A minibinder against an Acidithiobacillus DUF3887 protein

The surface that the binder covered on its target, a DUF3887 domain-containing protein from Acidithiobacillus, ran from a helical stretch to the adjacent C-terminal strand and mixed hydrophobic with polar residues.

Target sequence: MLKRALIILLCSTAAPLFQNAWADSAKQCVVTAPGNTQKQFDRLMTALVHQDFKLWIKNADAQFTTAASAQSFQEMATSLDQKLGLQKHWTANYVTTLNEGKYQSGIWRLSMANGQQVLIQVTFAYNKVAGFHVL

Starting binder, 63 residues: MDAVLRIYFDLDASDPDELKREIEEAERKAREIARERGARVGFAFFGPVSDDTKRLSFFFDAA

Predicted complex (target, then binder):
């Protein structure tokens, strides 16, 4: 095993093989989304649910805004609702952050009323939305 | 998520007008491929894959 007693209290790196008593630690190690990224994720999901294009691009960078159009957004939002049931109750849980260059991406897990789970990646540059993907 | 076909376009234009033209051309190509395959364009996503490259992703459903 690792020599470091310091590792015993690792909330974010708990290994299942060592964790008969670590179930409570895993719950206590849930990380929150950094900065205001949870608020921005929530805004994007609200925009999808209500098909609100202005809200969709409210804090987006120029390239994301250029890629978006009201028509293509409406088609995407309609298709996602048809596939996932966004008008019904669903939940989202922050999973992790990925960094590459100037970009920071957050990953959220949606849990849908029909039992489906999907991962959403939102990418940020300088606190503006730069990308949105369903993984 | 179910999809019949997935198509990715990697775009490197930095000029907004050129980027818009690249996106429109990518959408035209995707809809043509979907028509040839008997599929519908379901949705598209956009975002960076590196500092210099953006990805436009199209997902298609059975017609």
């Amino acid at each position: 095993m690792l020599k470091r007693a310091l590792i015993i209290l690792l909330c974010s790196t708990a290994a299942p093989l060592f964790q008969n008593a670590w179930a409570d630690s895993a719950k206590q190690c849930v990380v929150t989304a950094p900065g205001n990224t949870q608020k921005q994720f929530d805004r994007l999901m609200t925009a999808l649910v209500h098909q609100d294009f202005k809200l969709w691009i409210k804090n987006a960078d120029a390239q994301f805004t250029t890629a978006a159009s009201a028509q293509s957004f409406q088609e995407m939002a309609t298709s996602l609702d048809q596939k996932l049931g966004l008008q019904k109750h669903w939940t989202a849980n922050y999973v992790t952050t990925l960094n590459e260059g100037k970009y920071q991406s957050g990953i959220w897990r949606l849990s849908m009323a029909n039992g489906q789970q999907v991962l959403i990646q939102v990418t940020f540059a300088y606190n503006k939305v730069a990308g949105f993907h369903v993984l | 998520m179910d999809a019949v076909l997935r198509i990715y376009f990697d775009l490197d234009a930095s000029d907004p007008d050129e980027l818009k033209r690249e996106i429109e051309e990518a959408e035209r190509k995707a809809r043509e491929i979907a028509r040839e395959r008997g599929a519908r364009v379901g949705f598209a996503f956009f975002g960076p894959v590196s500092d210099d490259t953006k990805r436009l992703s199209f997902f298609f459903d059975a017609a």

All structures and outcomes were computed, and none was confirmed by experiment. Each design introduced substitutions into the best binder so far, called the template.

The first design changed P to L at position 16, in the first helix, where proline grazed target T66. It came out far behind in the prediction. No reliable pose emerged to explain why.

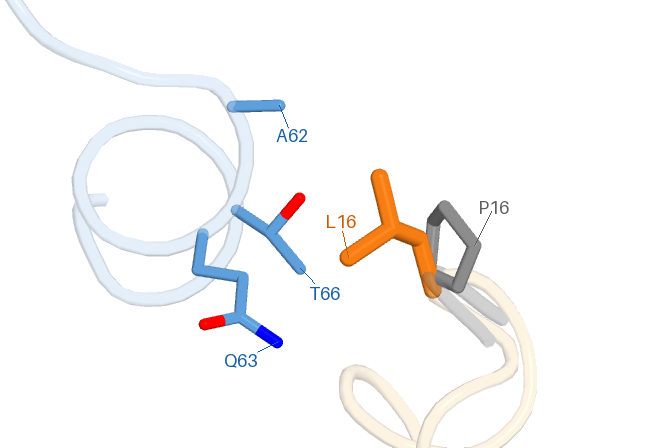
P to L at position 16 with target A62, Q63 and T66; the old side chain is gray, the new orange and the target blue. Each close-up shows one of several predicted models, with close polar atoms joined by dashes; only those that persist from model to model count as bonds in the text.

The second combined K to R at position 20, G to A at 42 and S to E at 57. K20 and S57 had brushed target T66 and H133 respectively, while the G42 backbone hydrogen-bonded to target S79. Predicted binding was improved, and this became the template. Those contacts persisted, R20 also grazed target S69 and A70, and binder D51 met target K102, but no single substitution could be credited.

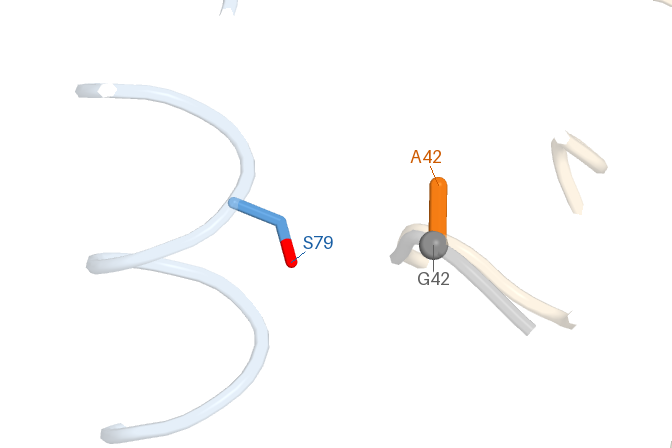
G to A at position 42 with target S79.

Next came G to T at position 47, in the second strand, whose backbone hydrogen-bonded to target H133. The substitution was predicted to be neutral and was not kept. Threonine lightly touched target T123 and A130 to F132, perhaps offsetting the lost bond.

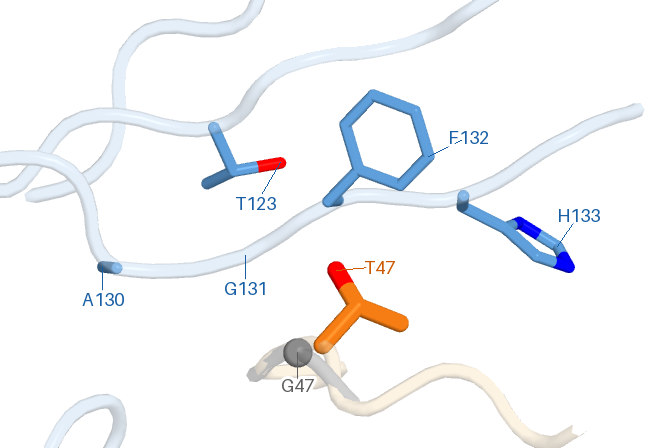
G to T at position 47 with target T123 and A130 to H133.

P to L at position 16 was then paired with F to W at 59; the old residues had skimmed target T66 and V134 respectively. The pair came out ahead in the prediction and was retained. L16 packed against target A62 and Q63, W59 grazed target V134, and binder D51 gained a hydrogen bond to the target K102 backbone. Since leucine alone had fared badly, its effect probably depended on W59 or the intervening substitutions.

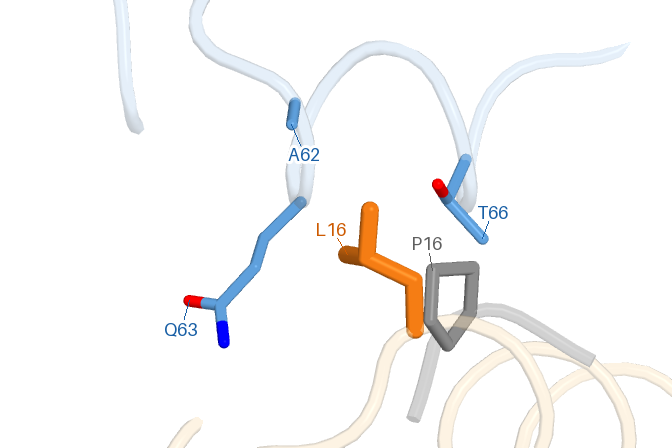
P to L at position 16 with target A62, Q63 and T66.

V to L at position 49 enlarged a strand residue in marginal contact with target E100. Predicted binding was sharply reduced. The binder adopted another pose, with no lasting partner for L49; so faint an original contact offered little explanation.

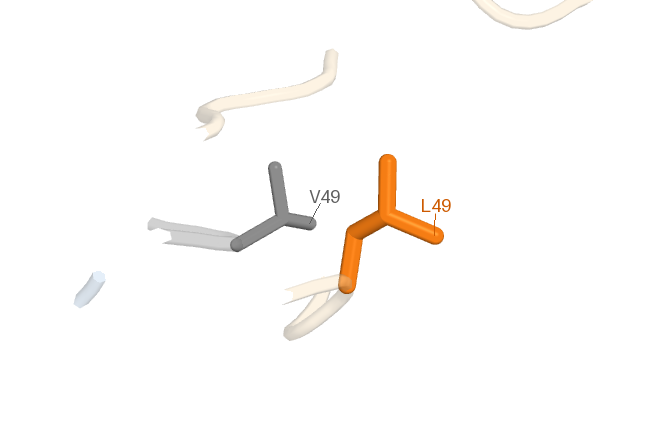
V to L at position 49.

G to T at position 47 was repeated on the newer template, where glycine lightly touched target A130, G131 and H133. Here it was predicted to be strongly deleterious. The binder could not be placed reliably, suggesting that this template left less room for a side chain.

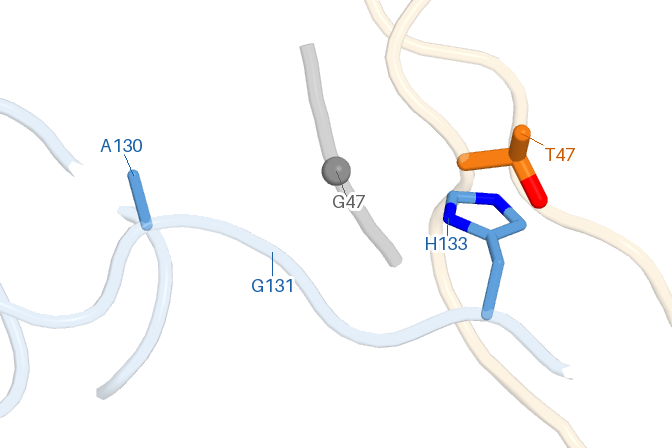
G to T at position 47 with target A130, G131 and H133.

F to M at position 43 altered a strand residue resting against target M76, S79, L80 and K83. It was predicted to strengthen binding and was carried forward. Methionine kept the same partners, and binder D2 gained a backbone hydrogen bond to target K83. A flexible hydrophobic chain may have fitted this helical surface better than a rigid ring.

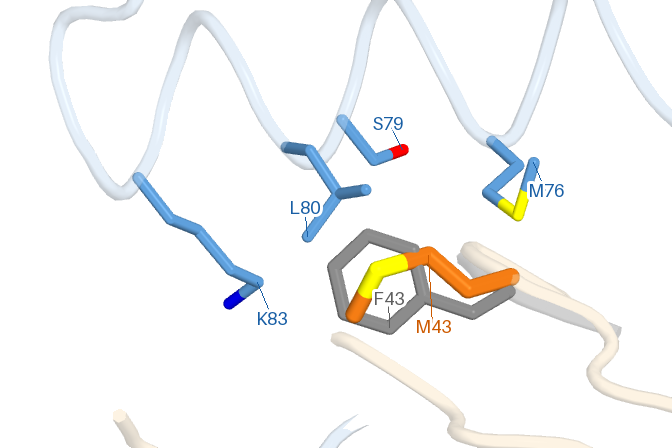
F to M at position 43 with target M76, S79, L80 and K83.

E to L at position 25 replaced a helix residue with no persistent target contact. The design fell far behind in the prediction. Leucine met L2 at the target's N-terminus, and the bond from binder D2 disappeared. An exposed hydrophobic group may have encouraged an unhelpful contact outside the main site.

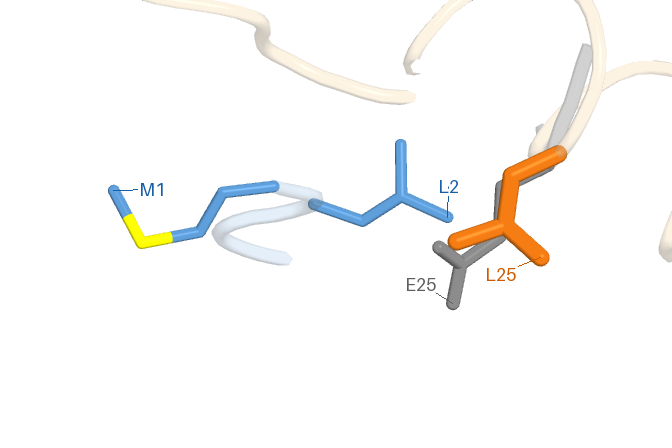
E to L at position 25 with target M1 and L2.

M to A at position 43 shortened the side chain lying on target M76, S79, L80 and K83. This was predicted to weaken binding greatly. No dependable pose remained, probably because a methyl group could not cover that patch.

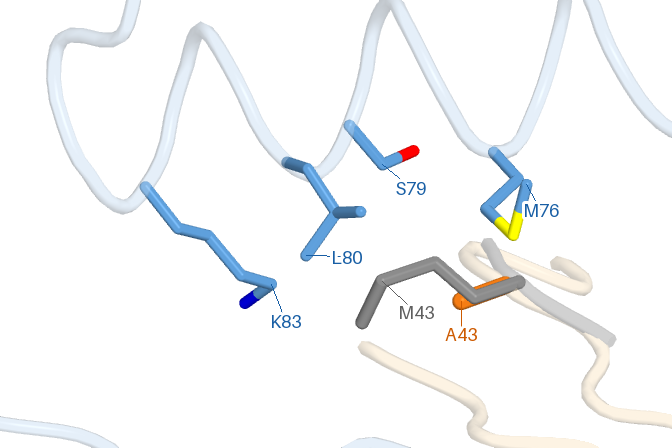
M to A at position 43 with target M76, S79, L80 and K83.

E to V at position 57 changed a third-strand residue that now packed against and hydrogen-bonded to target H133. Predicted binding was much reduced. The pose changed and valine found no stable partner, plausibly because its side chain could not hydrogen-bond to histidine.

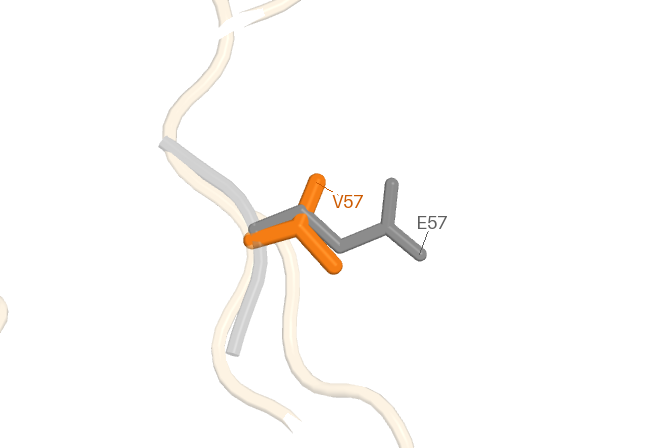
E to V at position 57.

Another design joined D to M at position 10, D to F at 12 and V to F at 49. Only the valine had touched the target, faintly, at E100. The combination was predicted to be highly deleterious. M10 and F12 stayed unengaged, while F49 lay on target K83, L84 and V134 in a different pose, perhaps drawn there by hydrophobic packing.

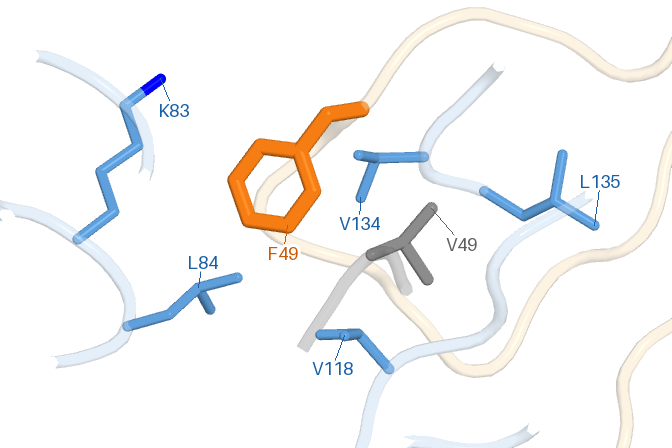
V to F at position 49 with target K83, L84 and V134.

Y to R at position 8, P to Q at 48 and K to L at 54 followed together. Y8 had no regular partner, P48 sat against target Y103, T123 and A130, and K54 hydrogen-bonded to target Q63 and Y103. The design came out far behind in the prediction and lacked a credible pose. Disrupted contacts around target Y103 were a possible cause, although R8 might also have disturbed the fold.

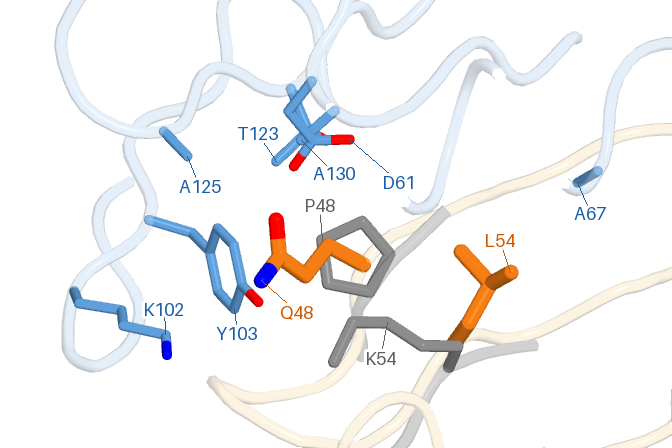
P to Q at position 48 and K to L at 54 with target Y103, T123 and A130.

I to V at position 23 trimmed a helix residue lying against target T66 and A67. It was predicted to be beneficial and entered the template. Valine kept only A67, but binder L19, E27 and R31 gained contacts with target T66, S72 and Q71 respectively. The smaller side chain may have let the helix settle, outweighing the loss of binder D2's bond and P48's packing on target A130.

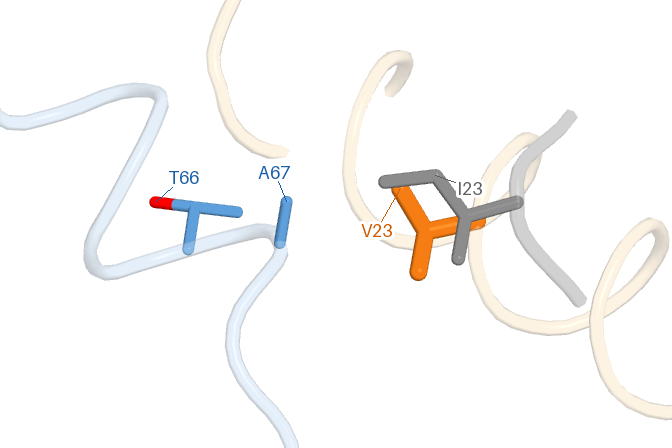
I to V at position 23 with target T66 and A67.

L to I at position 16 was combined with R to P at 31. L16 had contacted target A62 and Q63, while R31 touched target Q71, hydrogen-bonded to S72 and formed a salt bridge with E75. Predicted binding was reduced. I16 kept its partners and added target T66, whereas P31 held none and binder E27 lost its bond to target S72. Proline, uncharged and disruptive to helices, was the likelier cause.

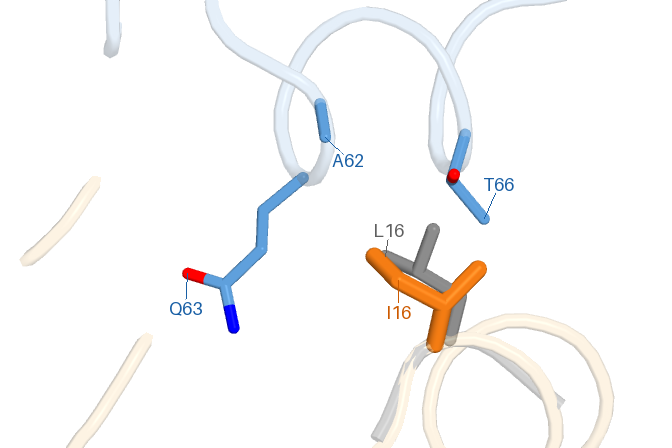
L to I at position 16 with target A62, Q63 and T66.

A further design carried A to H at position 13, L to T at 16 and A to Y at 42. A13 had grazed target Q63, L16 lay on target A62 and Q63, and the A42 backbone bonded to target S79. It was predicted to weaken binding markedly. H13 still grazed Q63, T16 moved to target T66, and Y42 added target E75, while binder R31 lost target Q71 and binder E57 its bond to target H133. Poorer packing by threonine or crowding by tyrosine could have been responsible.

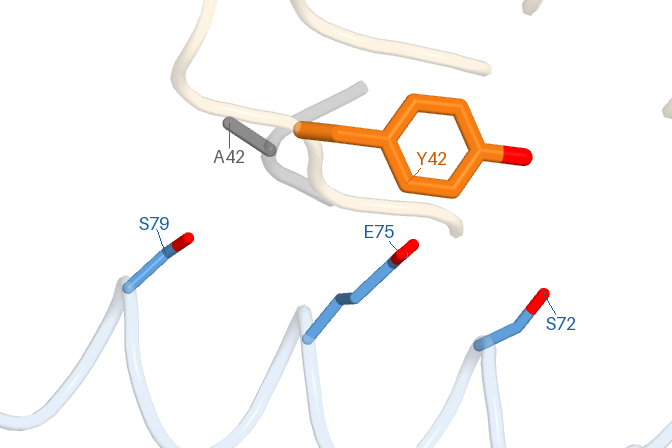
A to Y at position 42 with target S72, E75 and S79.

M to R at position 1, D to G at 2 and L to F at 16 came next. Binder M1 had covered target L80, K83, L84 and V134, D2 brushed K83, and L16 met target A62 and Q63. Predicted binding was greatly reduced, with no trustworthy pose. Arginine probably suited a hydrophobic patch beside lysine poorly, though its effect was not isolated.

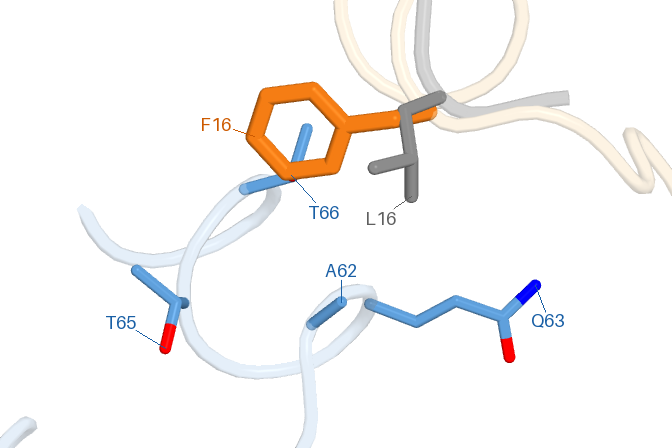
L to F at position 16 with target A62, Q63 and T66.

R to Q at position 20 accompanied G to I at 47; arginine had rested on target T66, and glycine skimmed target A130 and G131. The pair was predicted to be severely deleterious. The pose shifted, neither new residue held a contact, and binder R31 and K54 lost target Q71 and Q63 respectively. Bulky isoleucine may have pushed the strand away.

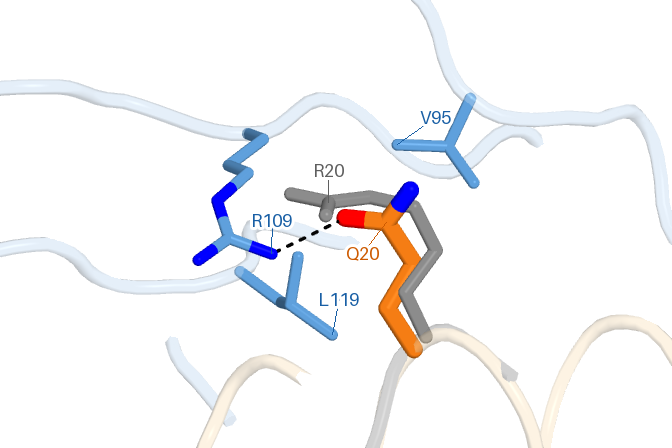
R to Q at position 20 with target V95, R109 and L119.

M to V at position 1, M to Q at 43 and F to M at 45 altered residues that together covered target M76, S79, L80, K83, L84 and F132 to V134. The design came out far behind in the prediction. It had no reliable pose, presumably because smaller or more polar side chains covered this largely hydrophobic surface poorly.

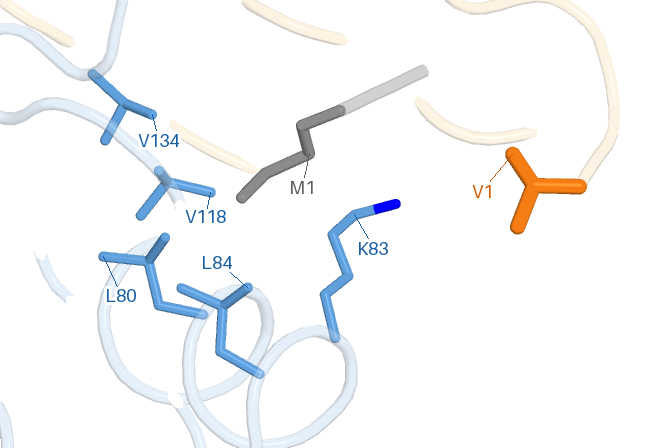
M to V at position 1 with target L80, K83, L84 and V134.

The best design, far ahead of the start in the prediction and with a confidently modelled interface, carried L16, R20, V23, A42, M43, E57 and W59.

Final sequence: MDAVLRIYFDLDASDLDELRREVEEAERKAREIARERGARVAMAFFGPVSDDTKRLEFWFDAA

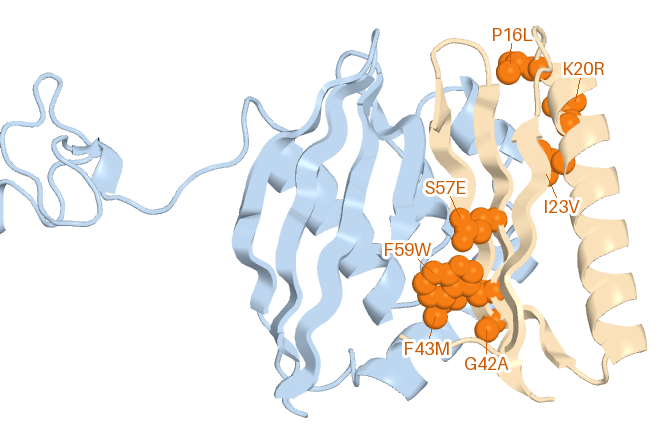
The final complex, with the target pale blue, the binder pale orange and substituted side chains as orange spheres.

Overall, the predictions favored a hydrophobic center, with binder M1, M43, F45 and W59 covering target M76, L80, L84 and V134, and binder F46 pairing its backbone with target F132. Methionine was the preferred residue tried at 43. Along the binder helix, they favored leucine at 16, in the later templates, and the smaller valine at 23. The leading designs also kept binder P48 against target Y103 and a polar rim, pairing binder R31 with target E75, K54 with target Q63 and Y103, E57 with target H133, and D61 with target K83. The predictions disfavored alanine at 43, larger residues at 49, hydrophobic replacements at 25 and 57 and, in later templates, branched side chains in place of glycine at 47.